# Mutating a nanobody against an antibiotic biosynthesis monooxygenase

The target was an antibiotic biosynthesis monooxygenase from an endosymbiont of Galathealinum brachiosum.

Target sequence: MYAVIFTAERLVLDDEYNQTAEKMRTLAFEKYNCVDFQSLREGDKEITISYWKNLDDIHAWKQDKEHIQAQQSGRDKWYRHYDVKIVEILREYQEKRGSETEKRGSETY

Starting nanobody, numbered sequentially rather than by an antibody scheme: QVQLQESGGGLVQAGGSLRLSCAASGSLISGLYMTWYRQAPGKQREWVATMNTNGSIVYASSVEGRFTLSRDNAKNTVYLQMNSLKPEDTAVYYCNLRRGSERYWGQGTQVTVSS

Predicted starting complex, target first:
Amino acid sequence: MYAVIFTAERLVLDDEYNQTAEKMRTLAFEKYNCVDFQSLREGDKEITISYWKNLDDIHAWKQDKEHIQAQQSGRDKWYRHYDVKIVEILREYQEKRGSETEKRGSETY
Amino acid sequence: QVQLQESGGGLVQAGGSLRLSCAASGSLISGLYMTWYRQAPGKQREWVATMNTNGSIVYASSVEGRFTLSRDNAKNTVYLQMNSLKPEDTAVYYCNLRRGSERYWGQGTQVTVSS
């Protein structure tokens, strides 16, 4: 299991940003086999983590022409800066409390 | 046991229109991701359009402006209206439902666009 960690400081977030972000999330899931996607914001900071079974899918997603264009728009107008880390998840653990809903085939320790 | 049945495929001349249906049973479509894929002979399956869980829709660039995705929750059915069809749109079209990492597939419906 791999994760892509995107961290950014936002400058301006308009309707175009929101539409582009939704499209990129959809492409990651439906075209490139992303298995999960989480995004959190605090003030001007955003952390987005996407989860992937293999590196080849991450590579294909990064080469997507619309994704490249979205990153260019981020550099030009939406972000002061951003960074991307690709990491391998060596071990994962989940604890379930107060919910009967399973997600992503969760395992119990 | 979720089941999907695609329908509405057929033979049509270039410039024509078709409306595909995907009827679901065994689960409500509300709260799920609804996606159409297509696969031409000898090619990989290609993403066409997705309706997200909140009802927003995203199209592949190759079909944007020509295809329209919609749903009828009362009939538990998703529709793909395909206009201005081109020979390049010839494929088997598959409906897919997704909840988290779980996916359900239909058997496909053939669309053939003649020049």

Every structure and outcome here was a computed prediction, not a measurement.

## Step 1: Y33H and V58L

In the binder's CDR1, Y33 grazed target R25 and E30, while V58 in CDR2 packed against target K23 and T26. Y33H with V58L made for a better predicted binder than the start and became the incumbent, the design to beat.

H33 only brushed E30, but L58 extended its packing to target L27. The hydrogen bond to target E22 passed from binder N52 to N54. The longer leucine may have covered more of the target's helix, although neither mutation was tested alone.

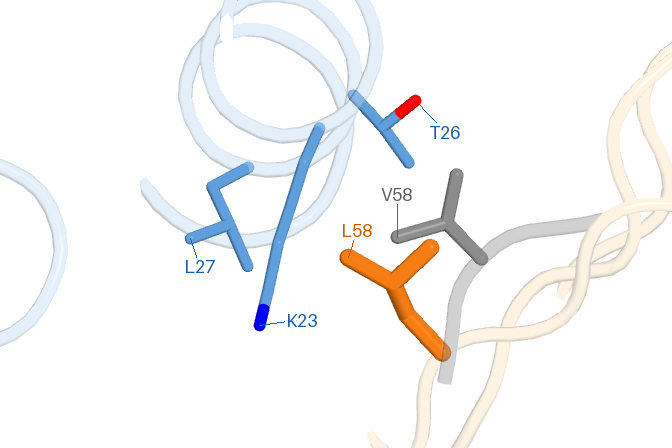
V58L beside target K23, T26 and L27, with the old side chain gray, the new one orange and target residues blue. Here and below, any dashes link polar atoms that lie close in one sampled model; only those that persist from model to model count as bonds in the text.

## Step 2: R98L and E102H

In CDR3, R98 packed against target F29 and formed a salt bridge with E30, whereas E102 had no stable contact. The predicted effect of R98L and E102H on target engagement was a large reduction from the incumbent.

No reliable binding pose emerged. Losing arginine's reach and positive charge beside an acidic residue was a plausible cause.

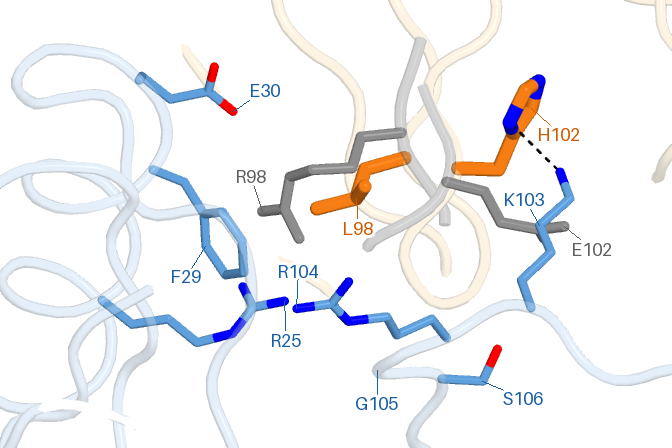
R98L and E102H with nearby target residues, including R25, F29 and E30.

## Step 3: S56N and E102Y

S56 in CDR2 lightly touched target E22, and E102 had no lasting partner. With S56N and E102Y, the binder was predicted to rank far below the incumbent.

The variant could not be placed with confidence. The sparse original contacts did not explain so large a loss.

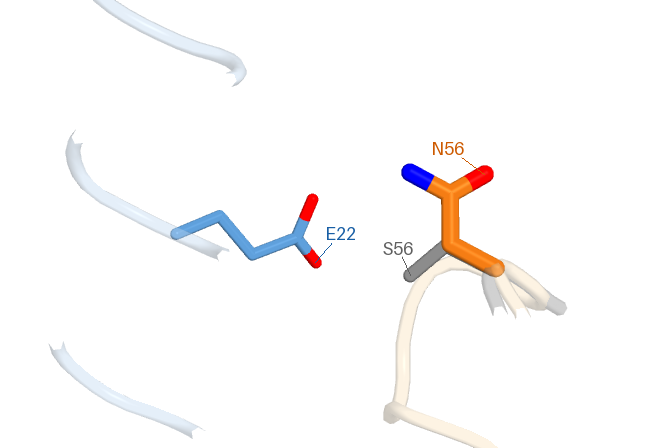
S56N near target E22, superposed on the earlier design's pose.

## Step 4: T50I and Y104I

T50 in CDR2 rested against target T26 and E30, while Y104 in CDR3 made no consistent contact. The modelled grip of the T50I/Y104I variant was far looser than the incumbent's.

Its pose was uncertain. Isoleucine kept threonine's branching but added bulk and lacked the hydroxyl, perhaps a poor fit beside these polar residues. Y104I could also have contributed.

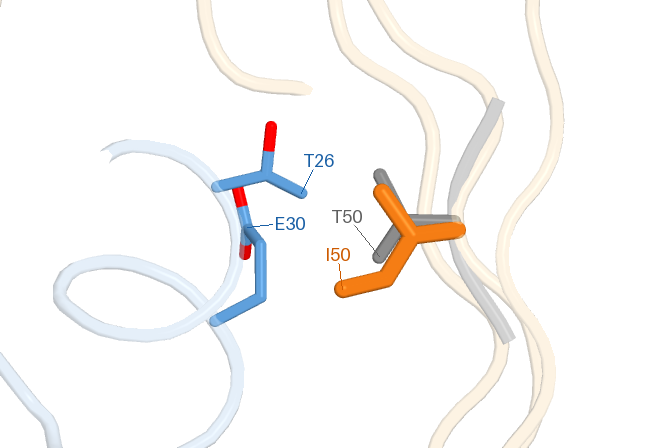
T50I beside target T26 and E30, superposed on the earlier design's pose.

## Step 5: T50S and S101P

T50S shrank the side chain lying against target T26 and E30, and S101P replaced a CDR3 serine that skimmed target V35. Together they made for a much worse predicted binder.

No dependable pose was found. Serine lacked threonine's methyl group for packing, and proline may have constrained CDR3 unfavorably.

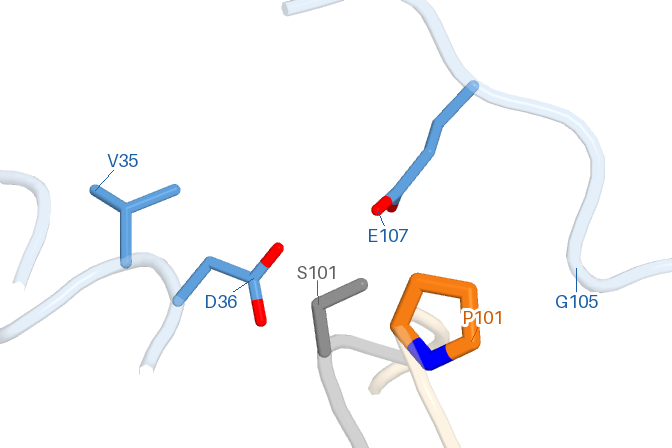
S101P near target V35 and D36, superposed on the earlier design's pose.

## Step 6: S56L and S101T

Binder S56 and S101 had only glancing contacts, with target E22 and V35 respectively. With S56L and S101T, predicted engagement improved, and this variant became the incumbent.

L56 packed against the helix at E22 and K23, and T101 against D36 on a target strand. Binder N52 regained its hydrogen bond to E22 and N54 packed there too, although binder T35 stopped packing on target E30. Charged side chains have nonpolar stems, so the added carbon atoms probably gave both edges of the interface more surface to rest on.

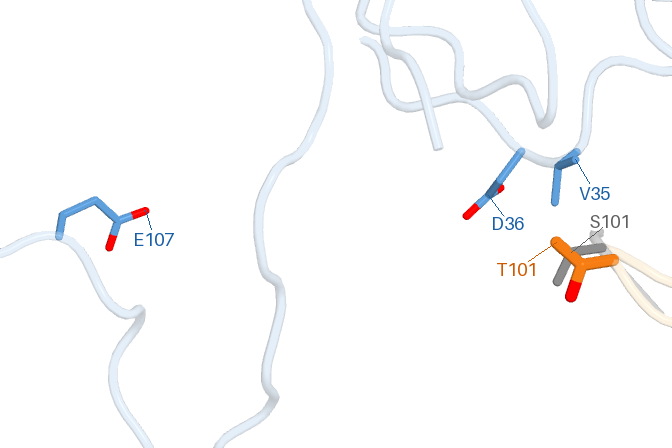
S101T beside target V35, D36 and E107.

## Step 7: R98E and R103D

Both CDR3 arginines formed salt bridges with target E30. R98 also packed on target F29, and R103 hydrogen-bonded to its backbone. With R98E and R103D, the binder was expected to rank far below the incumbent.

There was no trustworthy pose. Two acidic side chains would likely repel E30, and aspartate could not replace arginine as a hydrogen-bond donor.

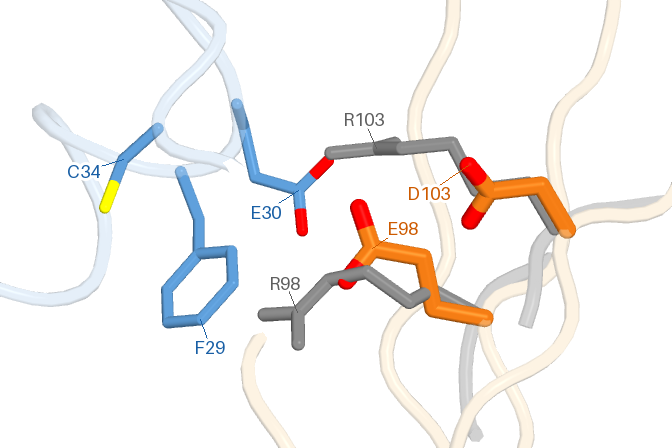
R98E and R103D near target F29, E30 and C34, superposed on the earlier design's pose.

## Step 8: L56H and R98V

Binder L56 lay against target E22 and K23, and R98 engaged target F29 and E30. The L56H/R98V variant's predicted grip was much looser.

Its position on the target was unresolved. As in step 2, a neutral, shorter residue had replaced R98, but swapping leucine for a polar ring may also have spoiled the packing.

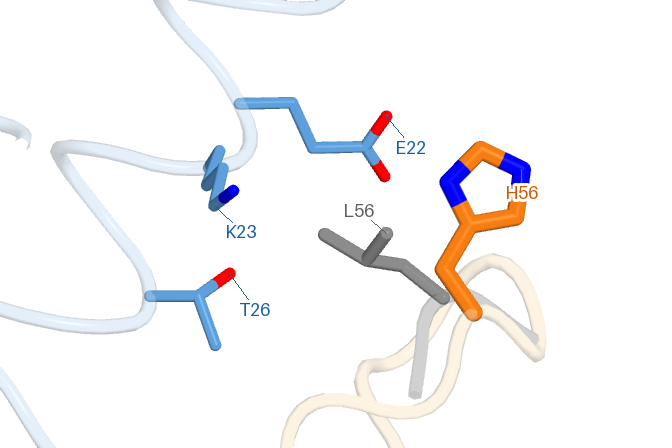
L56H near target E22, K23 and T26, superposed on the earlier design's pose.

## Step 9: T50V and N54Q

Binder T50 packed against target T26 and E30, while N54 in CDR2 both packed against and hydrogen-bonded to target E22. T50V with N54Q made for a far worse predicted binder.

V50 kept the same packing partners, and binder T35 resumed packing on E30. Q54 still touched E22 but lost the hydrogen bond, suggesting that the amide's reach mattered. The loss of T50's hydroxyl could not be excluded as a cause.

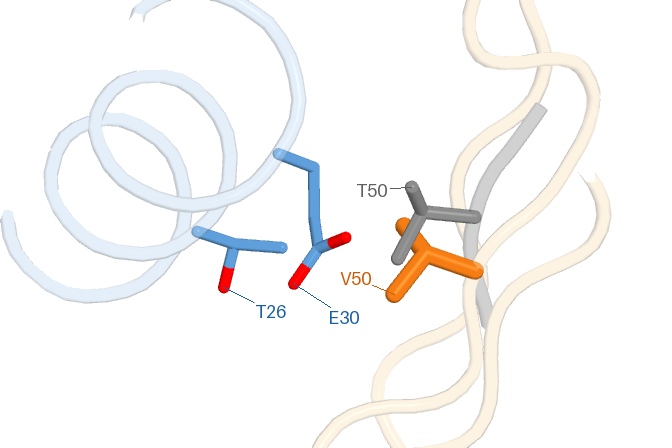
T50V beside target T26 and E30.

## Step 10: N54R and L56F

Both binder residues contacted target E22, with N54 supplying a hydrogen bond and L56 also packing on target K23. Under N54R and L56F, modelled engagement fell far below the incumbent's.

No convincing pose emerged. Arginine might seem a natural partner for E22, but these larger side chains may have crowded the site, which also held the target's positive K23 and R25.

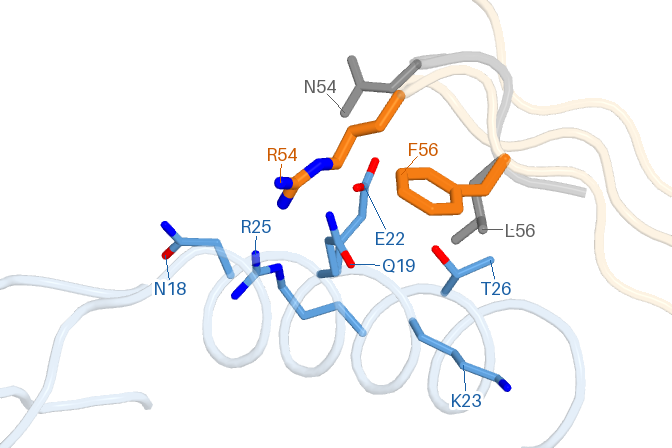
N54R and L56F near target E22, K23, R25 and T26, superposed on the earlier design's pose.

## Step 11: T35K and N54R

Binder T35 in CDR1 hydrogen-bonded to target E30, as N54 did to target E22. With T35K and N54R, the binder was predicted to rank far below the incumbent.

The complex was again poorly defined. Although both new charges complemented the glutamates, the long side chains probably fitted badly where short ones had already reached.

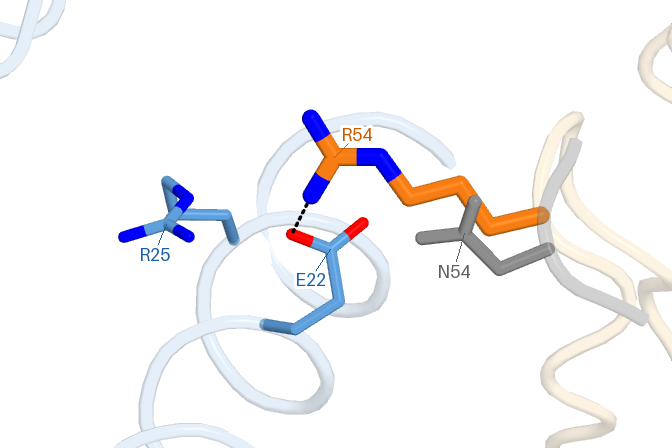
N54R near target E22 and R25.

## Step 12: G100R and T101W

In CDR3, G100 just brushed target F29, and T101 packed against target D36. The G100R/T101W variant's computed grip was far looser.

It had no reliable pose. Adjacent bulky residues may have obstructed the loop's approach, or the loop may have needed glycine's flexibility.

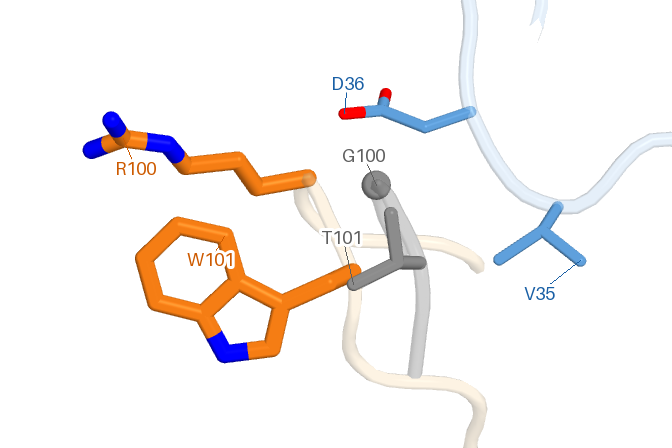
G100R and T101W near target V35 and D36.

## Step 13: N54M and G100T

N54M replaced the binder amide bonded to target E22, and G100T added a side chain where glycine grazed target F29. The pair made for a much worse predicted binder.

The variant could not be confidently positioned. Methionine could not donate the hydrogen bond, and a branched threonine may have restricted CDR3.

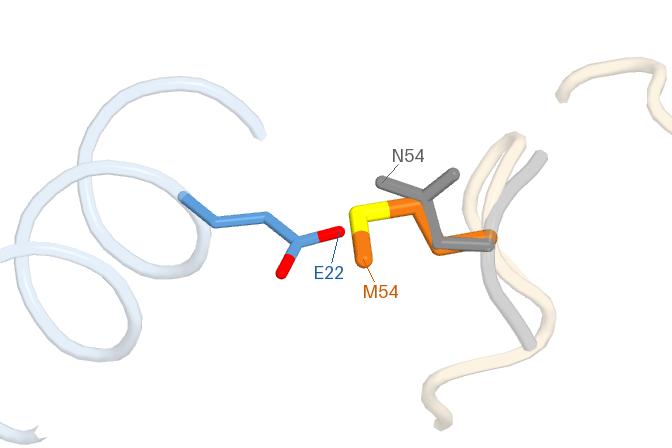
N54M near target E22, superposed on the earlier design's pose.

## Step 14: L32K and H33Y

In CDR1, L32 had no steady contact and H33 only skimmed target E30. L32K with H33Y, which restored the original tyrosine, improved predicted engagement and became the incumbent.

K32 made no stable contact either, but Y33 now packed against target T26, F29 and E30. Binder N52 gained packing on T26, and R98 exchanged its E30 salt bridge for a hydrogen bond to the backbone of target V35. The larger ring probably covered the helix better. Since the same tyrosine had barely reached the target at the start, its fit apparently depended on the other mutations, possibly including L32K.

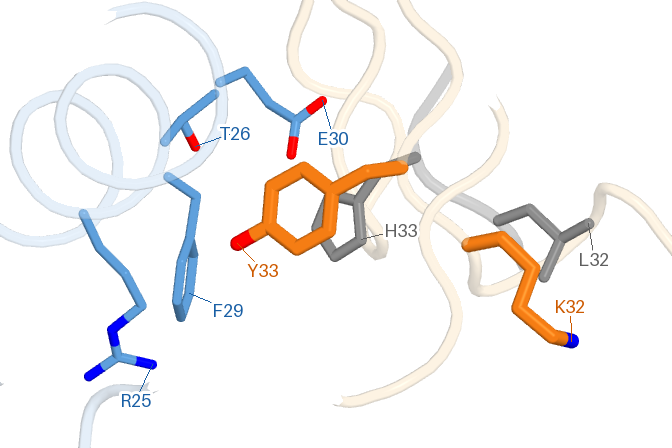
H33Y and L32K near target R25, T26, F29 and E30.

## Step 15: Y33H and L56N

Binder Y33 lay across target T26, F29 and E30, and L56 now packed only against target E22. With Y33H and L56N, the binder was expected to rank far below the incumbent.

H33 merely grazed E22 and E30, and N56 had no steady contact. Binder N54 lost its hydrogen bond to E22, while R98 returned from the V35 backbone to its E30 salt bridge. Earlier incumbents had tolerated H33, so losing the leucine was a likely contributor.

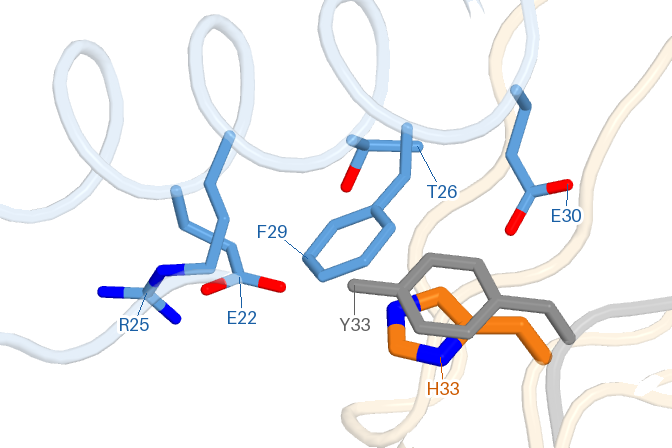
Y33H near target E22, R25, T26, F29 and E30.

## Step 16: Y33D and N96Q

Y33D replaced the ring packed on target T26, F29 and E30, and N96Q lengthened a CDR3 residue that barely reached E30. The variant's predicted grip was about the same as before, and the incumbent stayed.

D33 put a negative charge near E30, but Q96 hydrogen-bonded to that glutamate. Binder R98 left the V35 backbone and regained its E30 salt bridge, while approaching the like-charged target R25. Binder R103 added a hydrogen bond to the backbone of target C34. The new polar bonds may have offset the repulsions and lost packing.

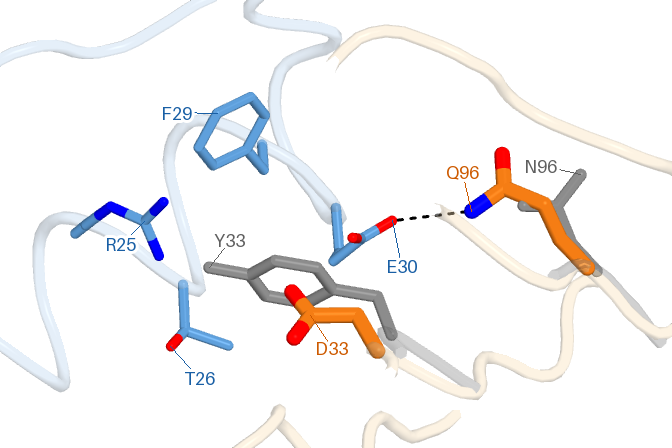
Y33D and N96Q near target R25, T26, F29 and E30.

## Step 17: Y33N and R103H

Binder Y33 packed on the target helix, while R103 bonded to the backbone of target F29 and formed a salt bridge with E30. Y33N with R103H made for a far worse predicted binder.

No credible pose was obtained. Step 16 had shown that the tyrosine could be replaced in one setting, so suspicion fell on the shorter, largely uncharged H103.

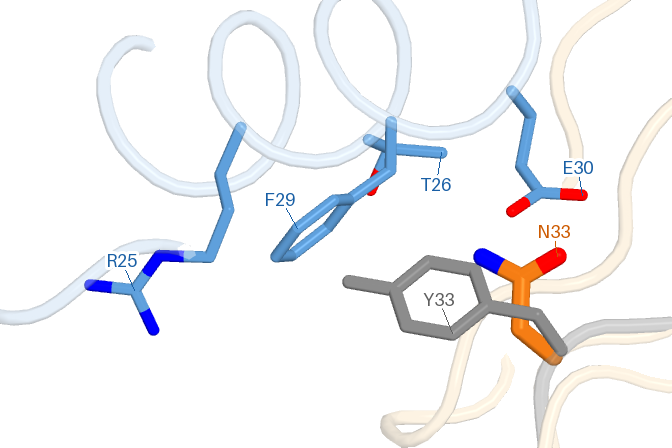
Y33N near target R25, T26, F29 and E30, superposed on the earlier design's pose.

## Step 18: L56S and T101S

Binder L56 packed against target E22, and T101 against target D36. L56S and T101S, restoring the original serines, greatly reduced predicted engagement.

S56 had no stable contact, and S101 only brushed target V35. Binder R98 regained its E30 salt bridge, but Y33 lost its packing on T26, F29 and E30. This reversal of step 6 suggested that the pair helped seat the center of the interface as well as its edges.

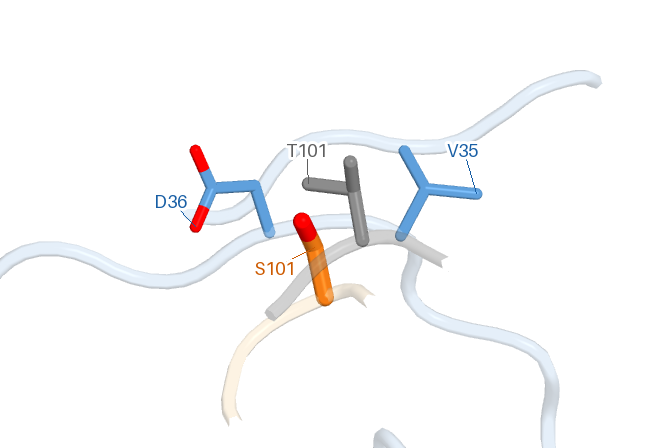
T101S beside target V35 and D36.

## What the predictions favor

The best design came from step 14 and differed from the start by L32K, S56L, V58L and S101T. It was predicted to be a far better binder than the start, with moderate confidence in the interface.

Final sequence: QVQLQESGGGLVQAGGSLRLSCAASGSLISGKYMTWYRQAPGKQREWVATMNTNGLILYASSVEGRFTLSRDNAKNTVYLQMNSLKPEDTAVYYCNLRRGTERYWGQGTQVTVSS

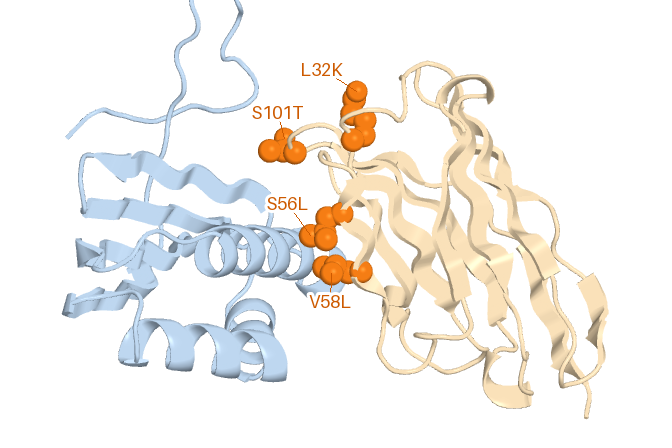
The final complex, with the target pale blue, the binder pale orange and side chains that differ from the start as orange spheres.

The predictions favored a binder covering the target's helical surface from E22 to K31, centered on E30. That glutamate accepted hydrogen bonds from binder T35 and Y37 and formed a salt bridge with R103. The other arginine, R98, packed on target F29 and reached the V35 backbone. Target E22 was best served by the short amides of binder N52 and N54.

The preferred packing came from threonine at binder position 50, leucines at 56 and 58, and threonine at 101 against target D36. Tyrosine at 33 covered T26, F29 and E30, though it was replaceable alongside N96Q. Framework W47 packed on target L27, E30 and K31, but neither it nor Y37 was varied.

The predictions argued against removing either arginine, replacing T50 or G100, lengthening T35 or N54, putting polar or aromatic residues at 56, or moving away from threonine at 101. Because mutations always came in pairs, these preferences remained inferences about individual positions.